# Fitting a minibinder to a TylF/MycF/NovP-related O-methyltransferase

A tryptophan near the start of the target chain is the landmark of this site, which also takes in a helix face and a proline-bearing loop. The target is a TylF/MycF/NovP-related O-methyltransferase from Pseudomonadota, possibly a single domain of it. The binder has 66 residues, arranged as two helices joined by a loop. Every structure and outcome here is a model's prediction, not a measurement.

Target sequence: AWVAKNVLSRKIPGDFVECACYKGTSARIICDYVDFANTNKNYYLYDLFEHDDSMVHHAMPDHGITLFDRVKKRFESFSNVIVTKGFVPQILDEISPENISFLHIDLNNAPAEVGALDRLFDRLSAGGILILDDYGWRAYREQKLAEDIWLAARGYEVLELPTGQGLVIK

Starting binder: SEELRRRLERLRRETVRLYREYFRRKREFDDGGFTPELYAAYFEAFVAYTNALDRFLEVYIELRRQ

Structure prediction before any mutation:
Amino acid sequence: AWVAKNVLSRKIPGDFVECACYKGTSARIICDYVDFANTNKNYYLYDLFEHDDSMVHHAMPDHGITLFDRVKKRFESFSNVIVTKGFVPQILDEISPENISFLHIDLNNAPAEVGALDRLFDRLSAGGILILDDYGWRAYREQKLAEDIWLAARGYEVLELPTGQGLVIK
Amino acid sequence: SEELRRRLERLRRETVRLYREYFRRKREFDDGGFTPELYAAYFEAFVAYTNALDRFLEVYIELRRQ
Repeated sequence: AWVAKNVLSRKIPGDFVECACYKGTSARIICDYVDFANTNKNYYLYDLFEHDDSMVHHAMPDHGITLFDRVKKRFESFSNVIVTKGFVPQILDEISPENISFLHIDLNNAPAEVGALDRLFDRLSAGGILILDDYGWRAYREQKLAEDIWLAARGYEVLELPTGQGLVIK
Repeated sequence: SEELRRRLERLRRETVRLYREYFRRKREFDDGGFTPELYAAYFEAFVAYTNALDRFLEVYIELRRQ
């Protein structure tokens, strides 16, 4: 949210991207906070939206509505939010923005994180911001190492925030 | 300066506390059927942690300058 508001106030060119958005609630609260519907940017959200067993037997049999459908409905009032079902990073080759001002990665998987960086980081505008959601968490030390190596090879250092998120300013 | 370092540490602790509250409210909202009451609590916590982090970063940047 701080990043989203910061990027918008500095008028950094490029769209918003979140990989992966799961239930979309983090992206929705950002949209409400910054009044995203009234921006000239698009917000790209990606997830597999796969049902776990608990979702299948308590959510799907009664209503026939998938997680993907529910997340799309959460953003129905936003013409500039694009929800895409697919496997990250491969889905990014099919649909993704050319320019990015805010890139939020929360994949909990080192190869997937690096794959997303490989495809999207170069599209991040000067002054644009990358957030690595689980950067400082103990369970994701291998992920942190892979991200550190990938970014250091390109001259970037990650600032670990008090929240444990990693921050990079392009 | 010593004053900025003390302020940074206070802001760090405050940010961590508010982020934990935000995370808790987010879980309650995600698990609680997406009610307006739960969303309002989640949004309030979101704003509070966001403001604290912003202040922390302002002091952090100032301290890095010298």

Each variant makes one or more swaps in the current lead, the best binder so far, and is compared with it.

## Across the site

Q: What does R12I/F43Y/L57V do? The binder's R12 rests on target P162, F43 on target I29 and Y33, and L57 on target W2.

A: It comes out behind in the prediction, and the model cannot place it with confidence. No single swap can be blamed, and the starting design stays.

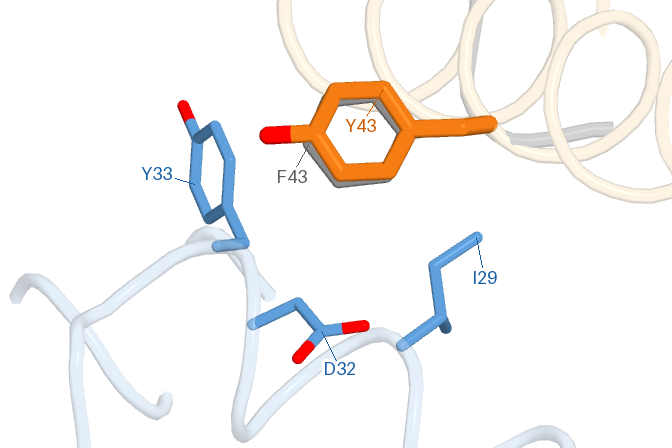
F43Y beside target I29, D32 and Y33, with the old side chain gray, the new one orange and target residues blue. Each close-up shows one of several predicted models, with close polar atoms joined by dashes; the text counts only contacts that most of the models share.

## Along the target's helix

Q: What about D30E? The binder's D30 lies against target K23 and T25, hydrogen bonding to T25 and through a backbone link to K23.

A: Computed binding goes up sharply, making this the current lead. E30 keeps the packing and the T25 bond, though the backbone link goes, as does binder K26's bond to T25. The longer side chain may place its negative charge better near K23.

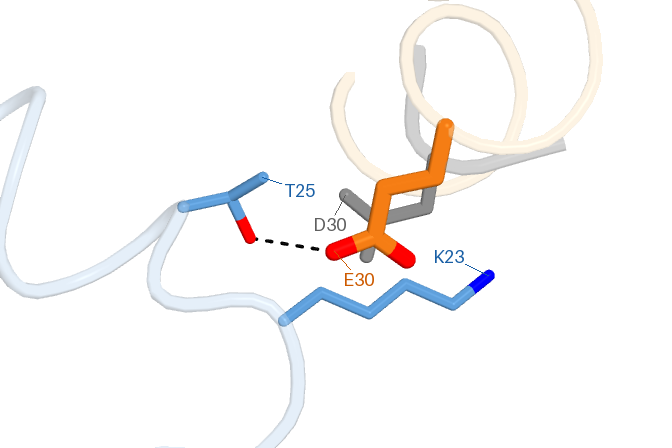
D30E with target K23 and T25.

Q: How does F46G fare? The binder's F46 sits against target A1, I29, I30 and Y33.

A: It is a predicted loss. Glycine makes no lasting contact, although binder Y39 and Y42 pick up some. Removing the side chain probably leaves a hollow and loosens the helix.

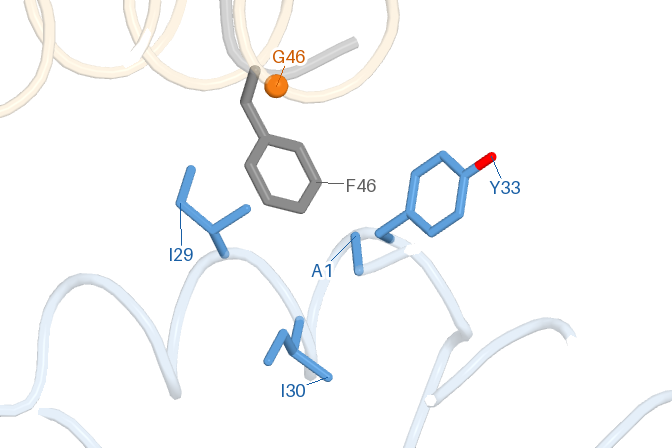
F46G with target A1, I29, I30 and Y33.

Q: And F43S, where the binder's ring covers target I29, D32 and Y33?

A: The variant comes out far behind in the prediction. Serine only grazes I29, and seems too small and polar to cover this patch.

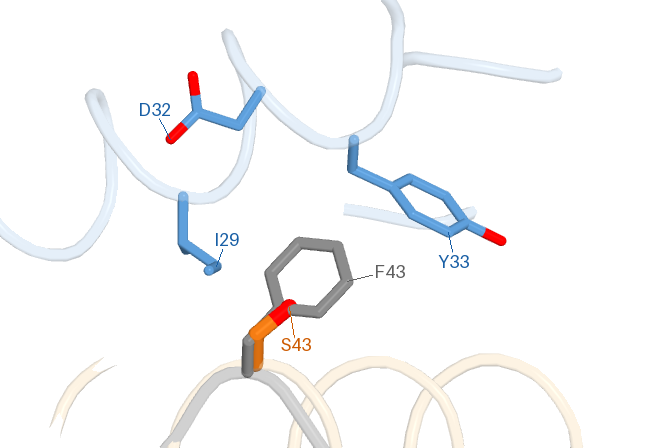
F43S with target I29, D32 and Y33.

Q: What if the same ring becomes arginine, in F43R?

A: This is also computed to be strongly unfavorable. R43 reaches target I29 and D32 but not Y33, while binder F34 and T50 lose some packing. Both serine and arginine give up Y33, suggesting that the ring-to-ring contact matters.

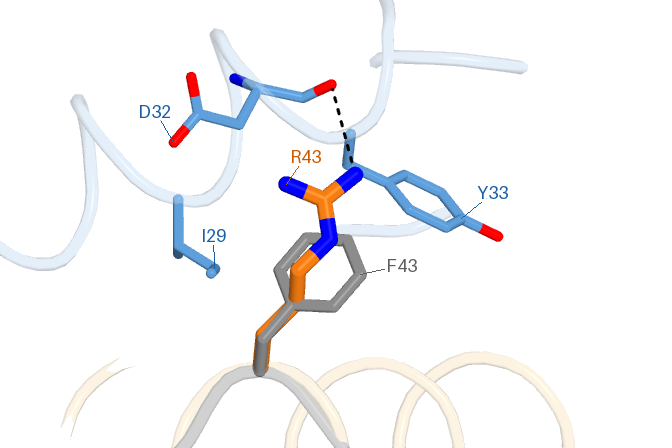
F43R with target I29, D32 and Y33.

## The acidic and basic residues at either end

Q: What follows from R12E, which reverses the charge of a binder residue resting on target P162?

A: Predicted binding is about level, so the lead stands. E12 still touches P162, probably through the carbon stretch that both side chains share.

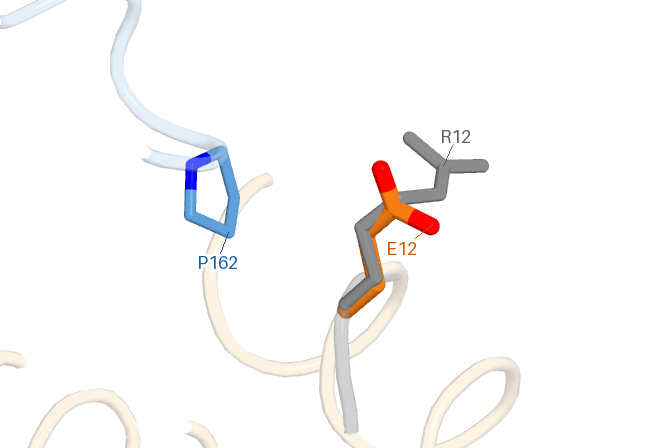
R12E with target P162.

Q: What does E30Q do? The binder's E30 packs against target K23 and T25 and hydrogen bonds to T25.

A: The design is much less likely to bind, by the model, which finds no reliable placement for it. Glutamine has the same reach without the charge, so the charge appears important.

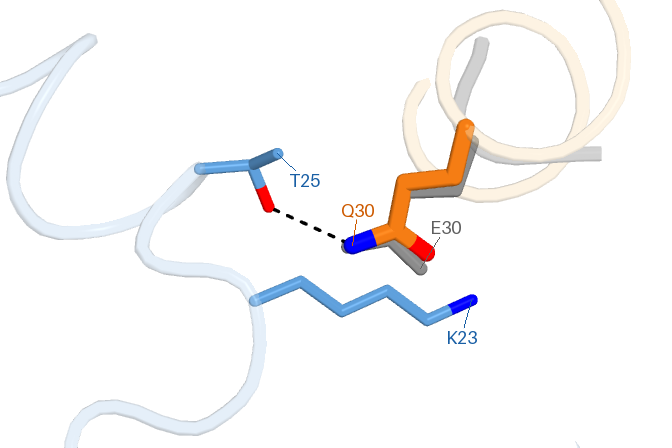
E30Q with target K23 and T25.

Q: How about F34E? F34, in the binder's loop, leans on target T25 and R74.

A: A predicted gain makes this the current lead. E34 gives up the ring's packing and forms a salt bridge with R74. An acid plausibly suits this basic edge better than a hydrophobic ring does.

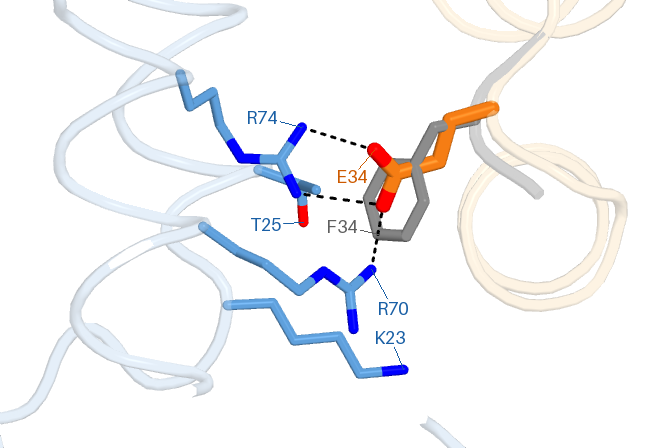
F34E with target K23, T25, R70 and R74.

## Between the helix and the tryptophan

Q: What happens with F46L, at the binder position touching target A1, I29, I30 and Y33?

A: It comes out ahead in the prediction and is carried forward. L46 keeps all but I30. Binder Y39 gains packing on target I29, and binder K26 and Y49 gain hydrogen bonds to target S26 and Q165, respectively. Leucine may let the helices settle better while still filling the space that glycine leaves empty.

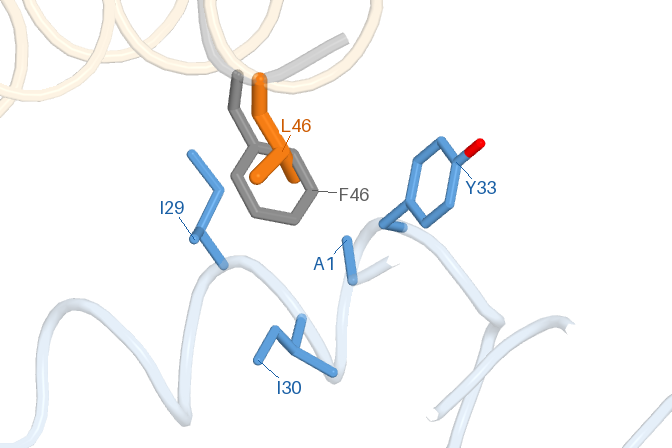
F46L with target A1, I29, I30 and Y33.

Q: And T50S? The binder's T50 nestles against target A1, W2 and Y33.

A: Computed binding goes down. S50 still touches Y33 and adds a hydrogen bond to it, but loses A1 and W2. Threonine's methyl group is apparently worth more than that bond.

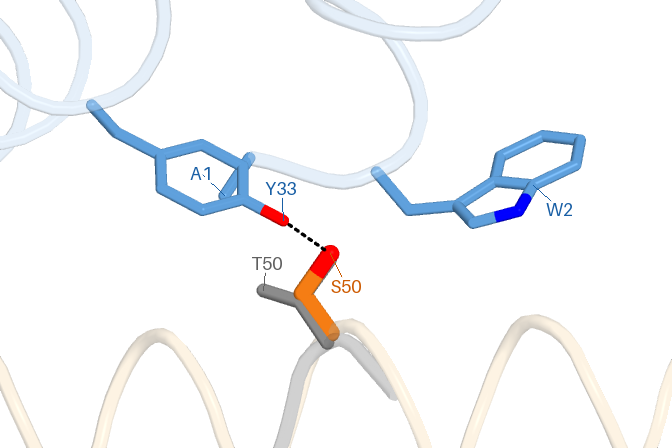
T50S with target A1, W2 and Y33.

## The binder's first helix and loop

Q: What does V16A/K26Q/F29Y bring? The binder's V16 touches target P162, K26 hydrogen bonds to target S26, and F29 rests on target T25.

A: The combination is computed to be favorable and becomes the current lead. Q26 and Y29 keep the old contacts, A16 only brushes P162, and binder Y49 loses its bond to target Q165. These contacts do not explain the gain, and no swap can be credited alone.

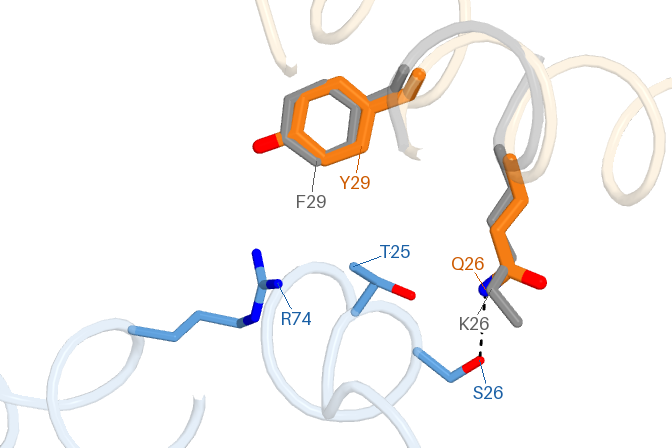
K26Q and F29Y with target T25, S26 and R74.

Q: What about G33L, at a binder loop position with no regular target contact?

A: The prediction hardly moves, and glycine stays. Leucine finds no lasting partner either.

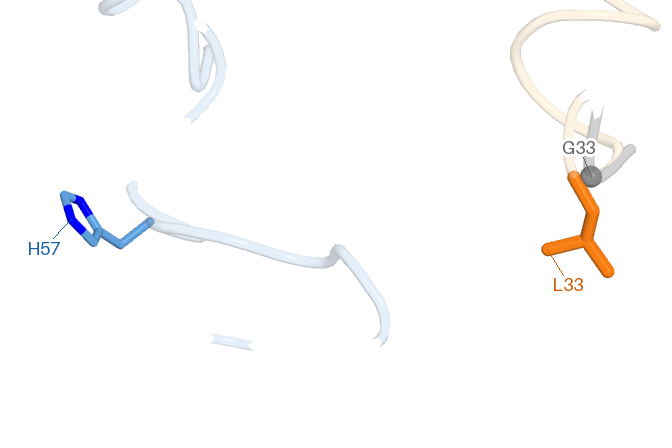
G33L with target H57.

## Around the proline loop

Q: How does Y49W do, where the binder's tyrosine lies on target T163?

A: It is a predicted tie, leaving the lead unchanged. W49 lies on T163 too, and the larger ring seems to add nothing.

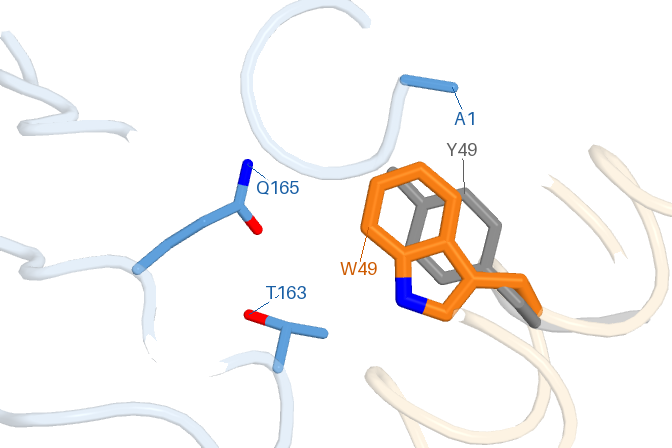
Y49W with target A1, T163 and Q165.

Q: What comes of F56K? The binder's F56 packs against target P162.

A: It is a large predicted loss, with no trustworthy arrangement of the complex. Aromatic rings stack well on proline, and a flexible, charged lysine is probably a poor substitute.

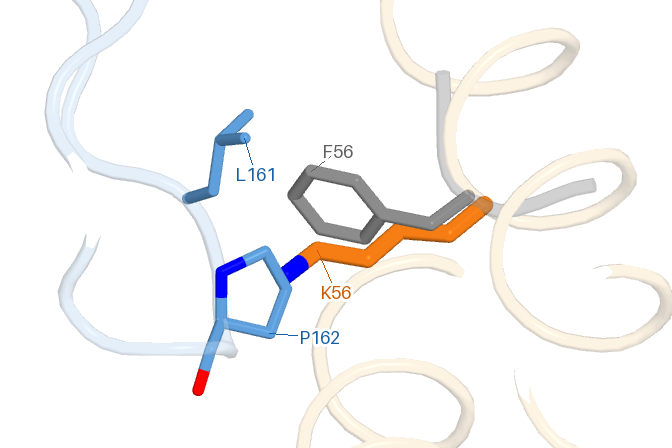
F56K, laid onto the earlier design's pose, with target L161 and P162.

Q: And F56Q, which sets a neutral side chain against the same proline?

A: Computed binding again drops steeply. Q56 still touches target P162, and binder Q26 gains a hydrogen bond to target T25. Since a neutral replacement also fares badly, the missing hydrophobic ring is the likelier cause.

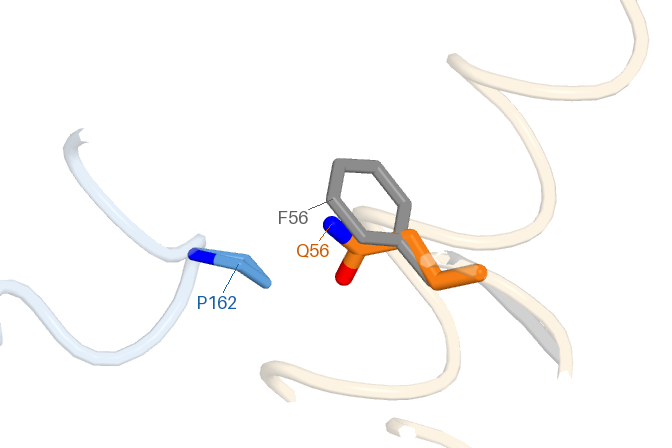
F56Q with target P162.

## Around the tryptophan

Q: What does D31L/L46Y/L53M do? The binder's D31 skims target K23, L46 meets target A1, I29 and Y33, and L53 meets target W2 and L161.

A: The variant is less likely to bind, by the model, and is set aside. L31 makes no lasting contact, Y46 adds a hydrogen bond to the backbone of target A1, and M53 also reaches target P162. Binder Q26 gains a bond to target T25, but binder Y39, T50 and D54 each lose an interaction. Crowding at position 46 would fit the earlier preference for leucine, though the swaps cannot be separated.

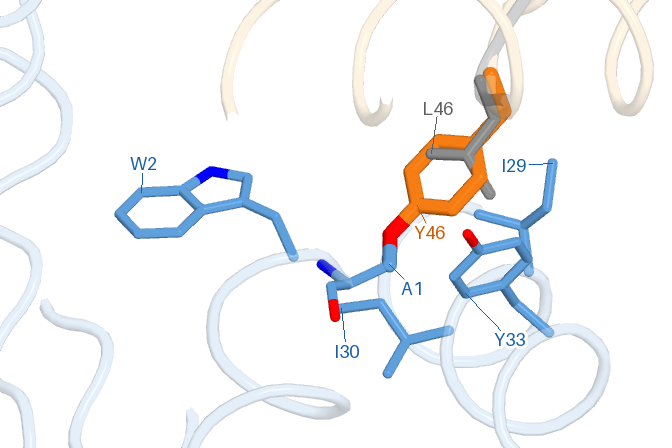
L46Y with target A1, W2, I29, I30 and Y33.

Q: What about D54A? The binder's D54 packs against target W2 and hydrogen bonds to it.

A: Predicted binding is essentially unchanged, and D54 stays. Alanine has only glancing contact with W2, so the bond seems dispensable, perhaps because water can replace it.

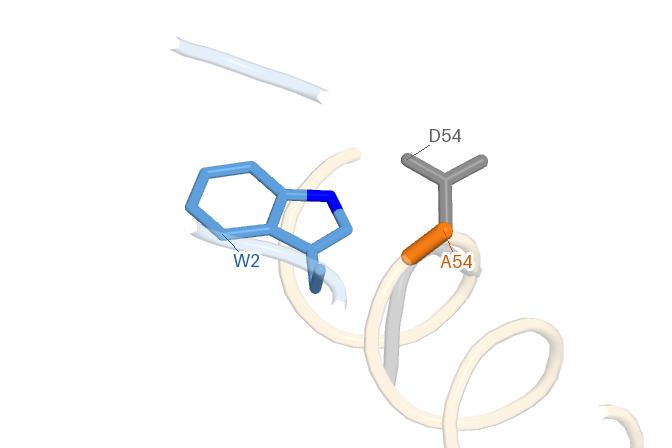
D54A with target W2.

## What this target wants

The best design overall carries V16A/K26Q/F29Y/D30E/F34E/F46L. It comes out far ahead of the start in the prediction, with a confidently modelled interface.

Final binder: SEELRRRLERLRRETARLYREYFRRQREYEDGGETPELYAAYFEALVAYTNALDRFLEVYIELRRQ

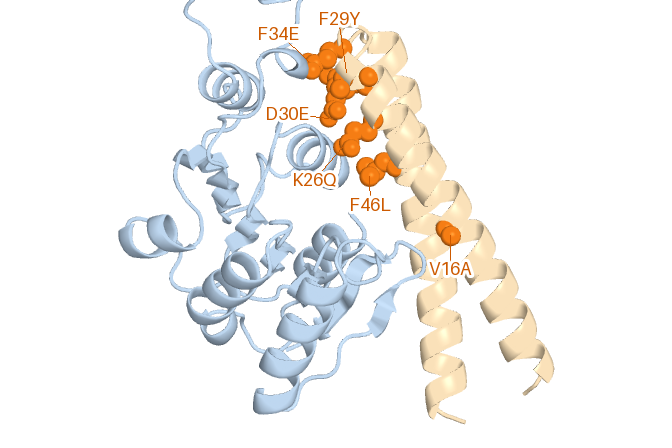
The whole final complex, with the target pale blue, the binder pale orange and side chains that differ from the start as orange spheres.

The predictions favor acids at the site's basic edge: glutamate at binder position 30, which in the final design forms a salt bridge with target K23, and at 34, facing target R74.

Elsewhere they favor well-fitted nonpolar surfaces. That means phenylalanine at binder 43 over target I29 and Y33, phenylalanine at 56 on target P162, a mid-sized leucine at 46, and threonine at 50 beside target W2. Binder Y39, Y42, L53 and L57 also line the interface, but are not tested alone.

Binder positions 12, 33, 49 and 54 tolerate the swaps tried. By the model, the things to avoid are removing the charge at 30, putting polar side chains in place of the rings at 43 and 56, and trimming 46 to glycine or 50 to serine.